# Mutating a nanobody against a Bacteroides SRPBCC protein

The target is an SRPBCC family protein from Bacteroides, or possibly one domain of it.

Target sequence: MTTFESNIKQVQAPQSAVYAKLSDLNNLAQVKDRLPEHKVKNMTFDADTLSMQAPPIGTITLKIVAREPESCITFGTTSSPLPFDLQIHLSPVSDAECQLKLTINMEVNPFIKNMIQRPLQDGLEKMADLLAMIPYTQND

Starting nanobody: QVQLQESGGGLVQAGGSLRLSCAASGNPYLTAFIGWYRQAPGKEREFVAAIFRDGTAGYADSVKGRFTISRDNAKNTVYLQMNSLKPEDTAVYYCASYLDRYWGQGTQVTVSS

A model of the two together, with the target as the first chain:
């Protein structure tokens, strides 16, 4: 089992607001058009399913498989040539801020790992940045 | 389900070339990643090269610069062009897919000095 992690991202929103938005992907669909379109155009959402393009792997479909209230949301692949899980970890900072980190866990041999490590790490980091940019509170 | 069939093995003198083919049939989802492995007598099976559907490729250090992996997605076939062959490249070569769960029967490559 190999683990990939993003850097920790600061989010200017309460942990509870971030969790509420991310634990139901229909909430993300409502704010998708407020995000940079080129970063989200290959993504689709419903209440617990996310589909996206992830080169070199291909099209990936994820489903929420576990929720730890306010602290973690776990996605599992339902359709991927390389199965993995993805976790969104939230930690409190204050009543107005929290921290977000992404992890991916997958079973790969060392050669597959070497082939995907750089694009996977880059993609994971970009996703963490995107999630940190979401307007979890609309009244700013 | 996936079926994999290797071809193109044979006997060649050191410094020569061979081109291996791995024809895949069945569920194309399970062939998004195809790899070549080899096993010499008395040794463990080792990785040689692999390629994703988008053409992204990787190689073991022992074959870099001599071997080239490619694929034709329309034919669902992966190729291994082996140049500058050495006696140490003598092995049964296997292709595999889907996290090494589906394997072909193997093709013998023998490099004489």
């Amino acid at each position: 089992m190999t683990t990939f992690e993003s850097n920790i991202k600061q989010v200017q929103a309460p942990q509870s607001a971030v969790y509420a938005k991310l634990s139901d992907l229909n909430n993300l669909a409502q704010v998708k058009d407020r995000l940079p379109e080129h970063k989200v155009k290959n993504m689709t959402f419903d209440a617990d399913t996310l589909s996206m393009q992830a080169p070199p792997i291909g099209t990936i479909t994820l489903k929420i498989v576990a929720r730890e209230p306010e602290s973690c949301i776990t996605f599992g692949t339902t359709s991927s040539p390389l199965p993995f899980d993805l976790q969104i970890h939230l930690s409190p900072v204050s009543d107005a801020e929290c921290q977000l980190k992404l992890t991916i866990n997958m079973e790969v041999n060392p050669f597959i790992k070497n082939m995907i490590q750089r694009p996977l790490q880059d993609g994971l980091e970009k996703m963490a940045d995107l999630l940190a940019m979401i307007p979890y509170t609309q009244n700013d | 389900q996936v079926q994999l069939q290797e071809s193109g093995g044979g006997l060649v003198q050191a410094g020569g070339s061979l081109r291996l083919s791995c024809a895949a049939s069945g569920n194309p989802y399970l062939t998004a990643f195809i790899g070549w492995y080899r096993q010499a007598p008395g040794k463990e099976r080792e990785f040689v090269a692999a390629i994703f559907r988008d053409g992204t490729a990787g190689y073991a250090d022992s074959v870099k610069g001599r071997f080239t992996i490619s694929r034709d997605n329309a034919k669902n076939t992966v190729y291994l062009q082996m140049n500058s062959l050495k006696p140490e490249d003598t092995a049964v070569y296997y292709c595999a897919s889907y996290l090494d769960r589906y394997w072909g029967q193997g093709t013998q490559v023998t490099v004489s000095s």

The site is largely hydrophobic. It takes in target residues P56, I57 and T59, the stretch from S79 to P83, loop residue N109, and helical residues F111, I112, M115 and I116. Numbering is sequential along each chain, with no antibody scheme.

Every structure and binding effect here comes from computation, not from experiment. Each trial applies script-chosen mutations to the parent, meaning the best nanobody so far.

## Trial 1

F52L, D54N, T56I and A57K all fall in CDR2. In the parent, F52 rests against target P56, I57, L82, M115 and I116, D54 and T56 meet target P56, and A57 grazes target M115.

Judged against the parent, this variant's predicted hold is looser. No reliable complex emerges. Losing the broad aromatic ring may matter, but the mutations can't be separated.

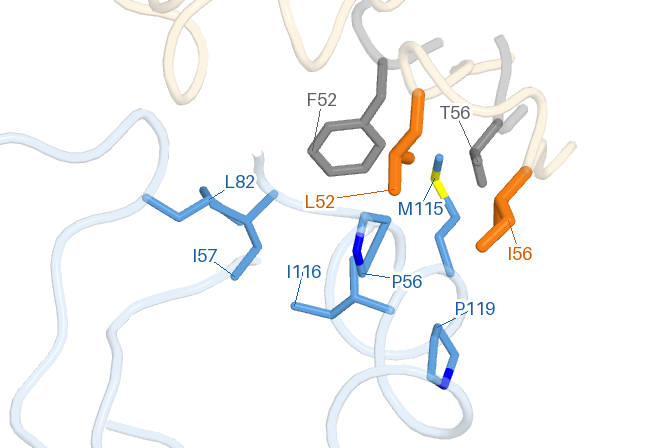
F52L and T56I near target P56, I57 and M115, with old side chains gray, new ones orange and target residues blue. The close-ups each come from a single predicted structure, whose polar contacts are dashed; the text counts only contacts that most of the models share.

## Trial 2

A50M, F52V and D54I also alter CDR2. A50 sits against target M115, F52 spans the hydrophobic patch, and D54 touches target P56.

With these built in, the target is expected to find the nanobody a looser partner. Its placement is uncertain. Valine probably can't reach as far as phenylalanine, and methionine may crowd alanine's spot.

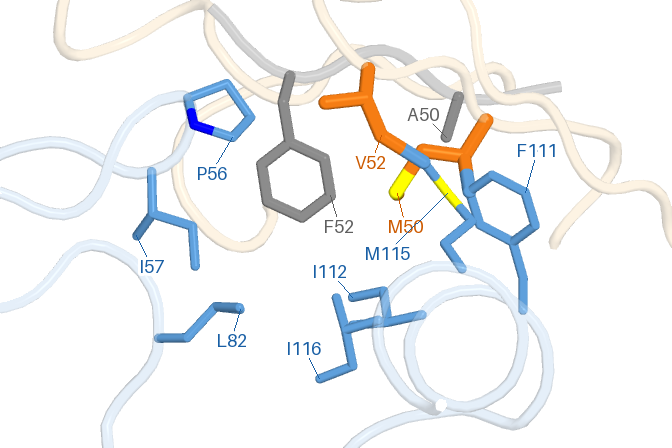
F52V and A50M near target P56, I57, M115 and I116.

## Trial 3

F33N replaces a CDR1 ring touching target I112 and M115, and G58L enlarges a CDR2 residue that brushes target M115.

The variant looks like a worse binder than the parent in the model, with no dependable pose. A polar amide may suit those greasy neighbors poorly, or leucine may not fit in glycine's place.

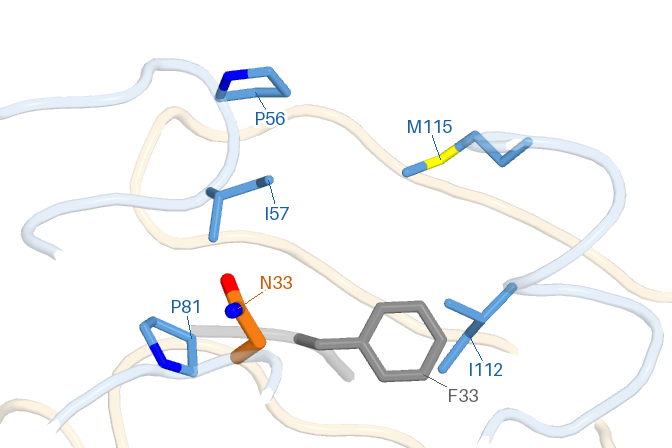
F33N near target P81, I112 and M115.

## Trial 4

Next come Y29M, A50P and L99F. CDR1's Y29 lies along target S79, S80 and P81 and hydrogen-bonds to the S80 backbone. A50 meets target M115, and CDR3's L99 contacts target L82 and P83.

The computed grip is looser than the parent's, and no pose can be trusted. Proline could distort the strand entering CDR2, though any of these mutations might be responsible.

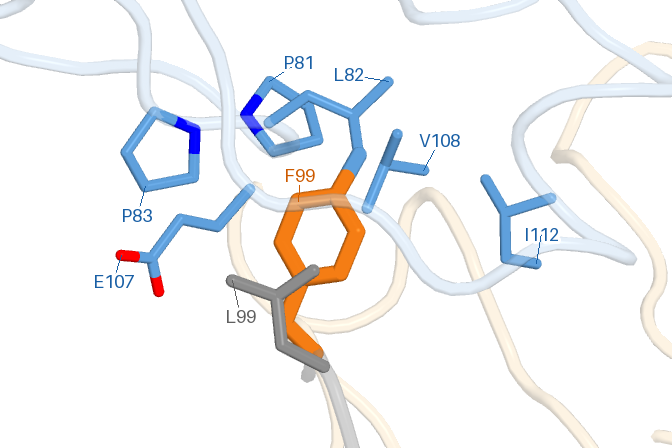
L99F near target L82, P83 and I112.

## Trial 5

This trial combines Y29V, F33V, A57T and Y98R. Y29 covers target S79 to P81, and F33 meets target I112 and M115. A57 grazes target M115, as CDR3's Y98 does target P81 and P83.

The target is predicted to find this a tighter partner, so it becomes the parent. V29 keeps only target S80, V33 skims target P81 and L82, and T57 still grazes target M115. R98 settles against target P81 and P83. Binder L99 gains target V108 and I112, while F52 loses target L82 and T56 loses target P56. Smaller CDR1 side chains may let the loops seat better.

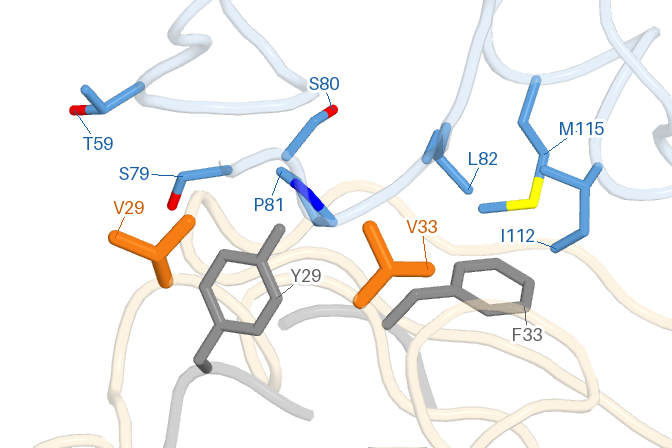
Y29V and F33V near target S80, P81, L82 and I112.

## Trial 6

L30F enlarges a CDR1 residue just reaching target S80. F52W enlarges the ring against target P56, I57, M115 and I116.

This looks like a far worse binder than the parent in the prediction, which yields no convincing complex. Tryptophan may be too big for the patch, although L30F could also be the cause.

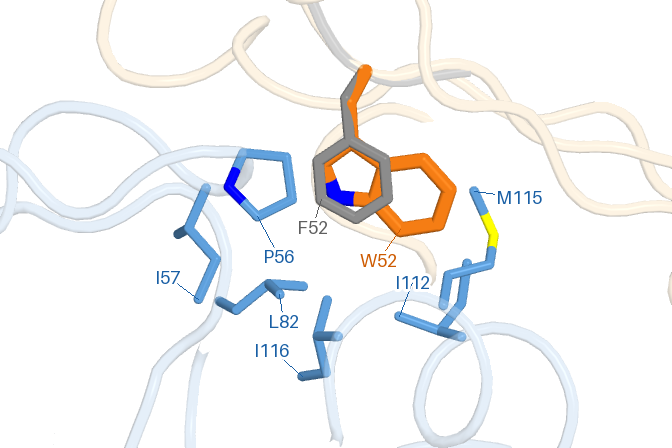
F52W, laid onto the parent's pose, near target P56, I57, M115 and I116.

## Trial 7

T57A and R98Y restore starting residues. T57 grazes target M115, and R98 lies against target P81 and P83.

Against the parent, the modelled hold is firmer, and both reversions are kept. A57 still grazes target M115, while Y98 covers both prolines, a natural match for an aromatic ring. Binder V29 gains target P81, D100 regains a hydrogen bond to target N109, and L99 trades target V108 and I112 for P83. Only Y29V and F33V now differ from the start, so that pair is enough for a predicted gain.

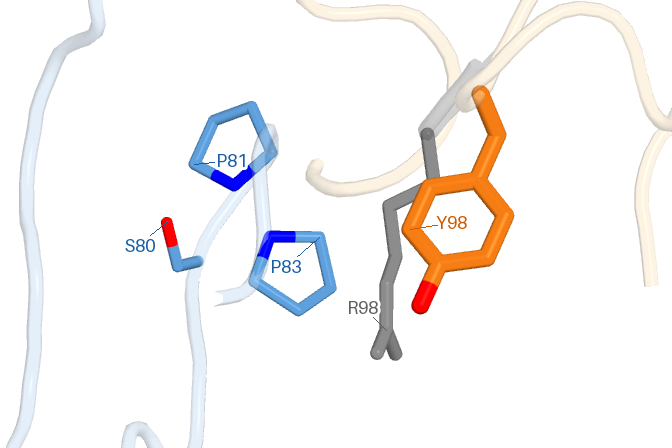
R98Y near target S80, P81 and P83.

## Trial 8

V29E puts a charge where valine touches target S80 and P81. L99G removes the side chain contacting target P83.

The target is expected to find this a far looser partner. E29 hydrogen-bonds to target S79, G99 only skims target L82, P83 and E107, and binder R101 reaches target P83. The new bond may not repay the lost nonpolar contact and the cost of shielding a charge from water.

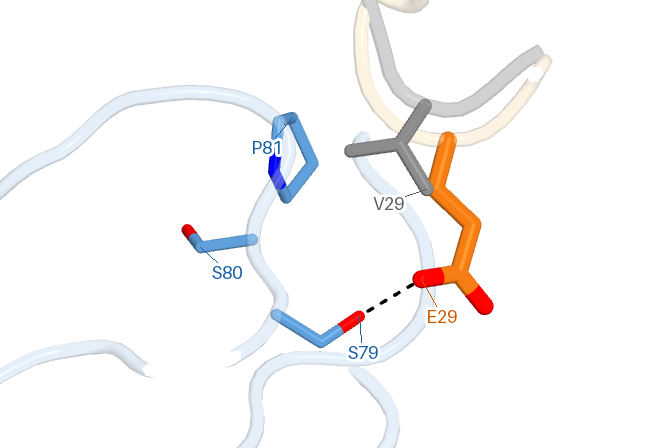
V29E near target S79, S80 and P81.

## Trial 9

Here the mutations are V33L, Y59M and L99G. V33 brushes target L82 and I112, CDR2's Y59 has no consistent contact, and L99 meets target P83.

The variant looks like a better binder in the model and becomes the parent. L33 now sits snugly against target L82 and I112, M59 makes no lasting contact, and G99 skims target P81 to P83. Binder Y98 gains target L82 and R101 gains target P83, though V29 loses target P81.

Leucine plausibly fills space that valine left open, with glycine making room nearby. Since L99G is tolerated here, V29E is the likelier culprit in trial 8.

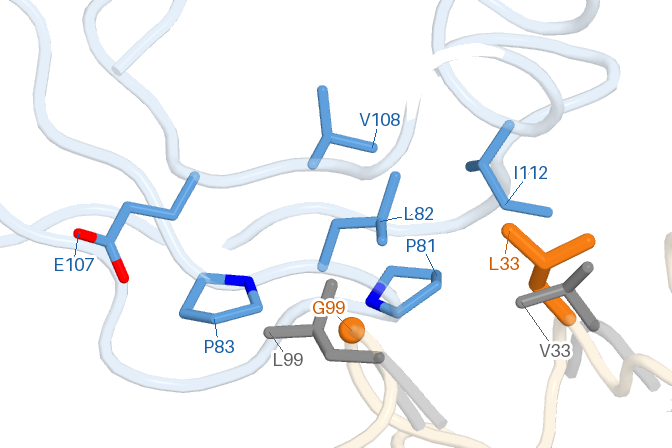
L99G and V33L near target L82, P83 and I112.

## Trial 10

A32R, L33M, G58R and G99R are tried together. CDR1's A32 touches target P81, and L33 meets target L82 and I112. The glycines graze target M115 and P81 to P83, respectively.

The predicted hold is far looser than the parent's, with no credible pose. Long, charged arginines probably fit badly where tiny residues faced nonpolar surface.

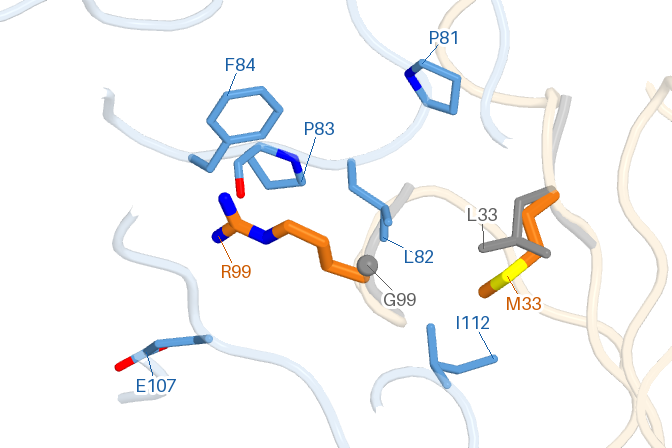
G99R and L33M, laid onto the parent's pose, near target L82, P83 and I112.

## Trial 11

L33A shortens the side chain against target L82 and I112, and T56V removes a hydroxyl beside target P56.

The target is computed to find this a far looser partner, and the nanobody's placement is unresolved. Alanine would likely leave a hydrophobic gap, but T56V isn't tested alone.

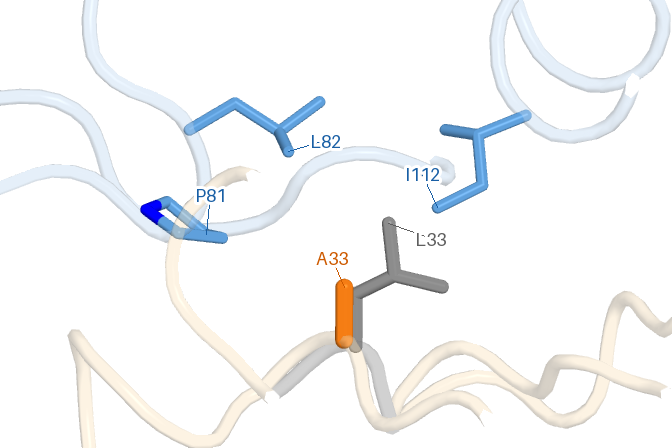
L33A near target P81, L82 and I112.

## Trial 12

F52M, D54E, Y98H and R101F span CDR2 and CDR3. F52 covers target P56, I57, M115 and I116, and D54 meets target P56. Y98 lies along target P81 to P83, and R101 touches target P83.

This looks like neither a better nor a worse binder in the model, so the parent stays. M52 only grazes target I57 and M115, E54 keeps target P56, and F101 has no stable contact. H98 touches target L82 and P83 and hydrogen-bonds to the target's S80 backbone.

Elsewhere, binder V29, A32 and F47 gain target G58, I57 and N109, respectively. Binder T56 loses target P56, and Y37 and D100 lose their hydrogen bonds to target N109. Gains and losses seem to cancel.

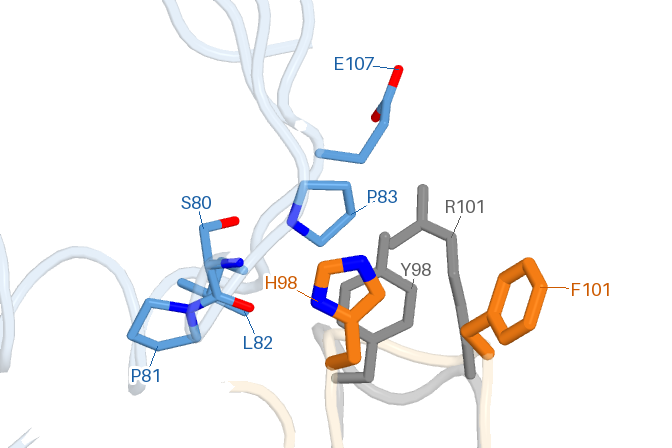
Y98H and R101F near target S80, L82 and P83.

## Trial 13

Y98H, D100L and R101I all change CDR3. Y98 covers target P81 to P83, D100 hydrogen-bonds to target N109, and R101 meets target P83.

Relative to the parent, the expected hold is looser. H98 again bonds to the target's S80 backbone and touches P83, but L100 loses contact and I101 hardly reaches target P83. Leucine can't replace aspartate's hydrogen bond, and unlike in trial 12, no new contacts elsewhere appear to compensate.

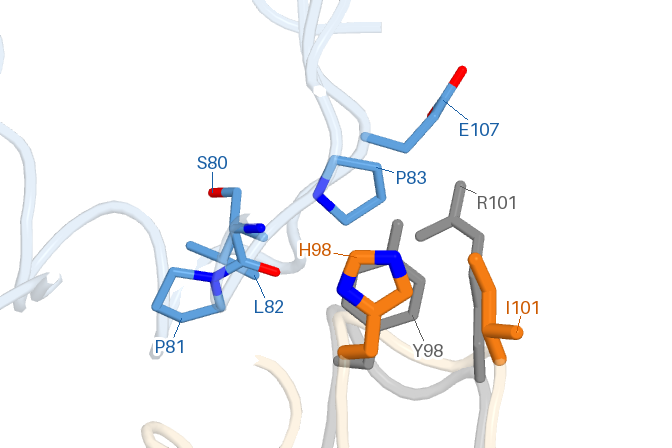
Y98H and R101I near target S80, P81 and P83.

## Trial 14

This set is L33R, F52Y, Y98F and D100E. L33 meets target L82 and I112, F52 covers the patch around target I57 and M115, Y98 follows target P81 to P83, and D100 bonds to target N109.

The target is predicted to find this a far looser partner. No trustworthy complex forms. Burying arginine between hydrophobic residues is my main suspect, though the subtler mutations may contribute.

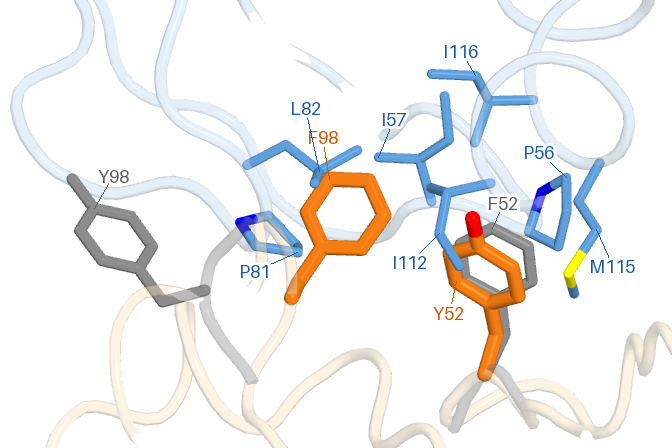
Y98F and F52Y, laid onto the parent's pose, near target I57, P81, L82 and M115.

## Trial 15

L30E, T56N and R101S replace residues that graze target S80, touch target P56 and touch target P83, respectively.

The variant looks like a far worse binder than the parent in the model, without a settled pose. Each mutation may weaken nonpolar contact at the rim, but there are no new contacts to explain the size of the drop.

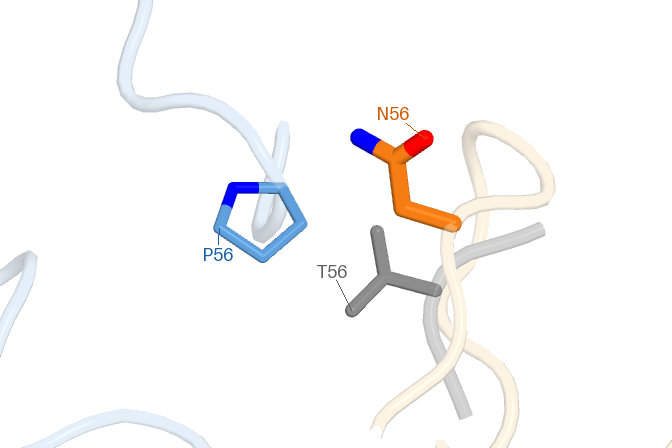
T56N near target P56.

## What this target wants

The best design comes from trial 9 and carries Y29V, F33L, Y59M and L99G. It is predicted to bind far better than the start, with moderate confidence in its interface.

Final nanobody: QVQLQESGGGLVQAGGSLRLSCAASGNPVLTALIGWYRQAPGKEREFVAAIFRDGTAGMADSVKGRFTISRDNAKNTVYLQMNSLKPEDTAVYYCASYGDRYWGQGTQVTVSS

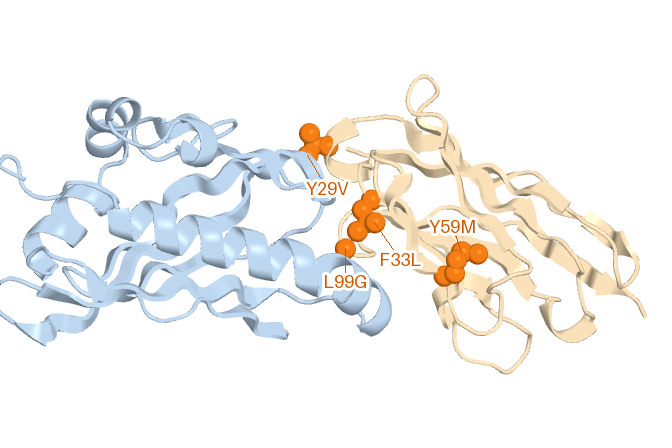
The whole final complex, with the target pale blue, the binder pale orange and side chains that differ from the start as orange spheres.

The predictions favor a hydrophobic center with well-sized side chains. Binder L33 fits against target L82 and I112, and F52 covers target P56, I57, M115 and I116, though methionine at 52 is tolerated in one combination. Y98 lays its ring along target P81 to P83, and framework F47 meets target F111 and I112.

Small residues are favored at binder positions 29, 32, 50 and 99, facing target S80, P81, M115 and the P81 to P83 loop, respectively. At the rim, binder D54 and T56 flank target P56, R101 reaches target P83, and Y37 and D100 supply hydrogen bonds to target N109.

The predictions argue against charge at binder position 29, polar or tiny residues at 33, a larger ring at 52, and arginines replacing small interface residues. Because every trial combines mutations, treat these single-position preferences as inferences.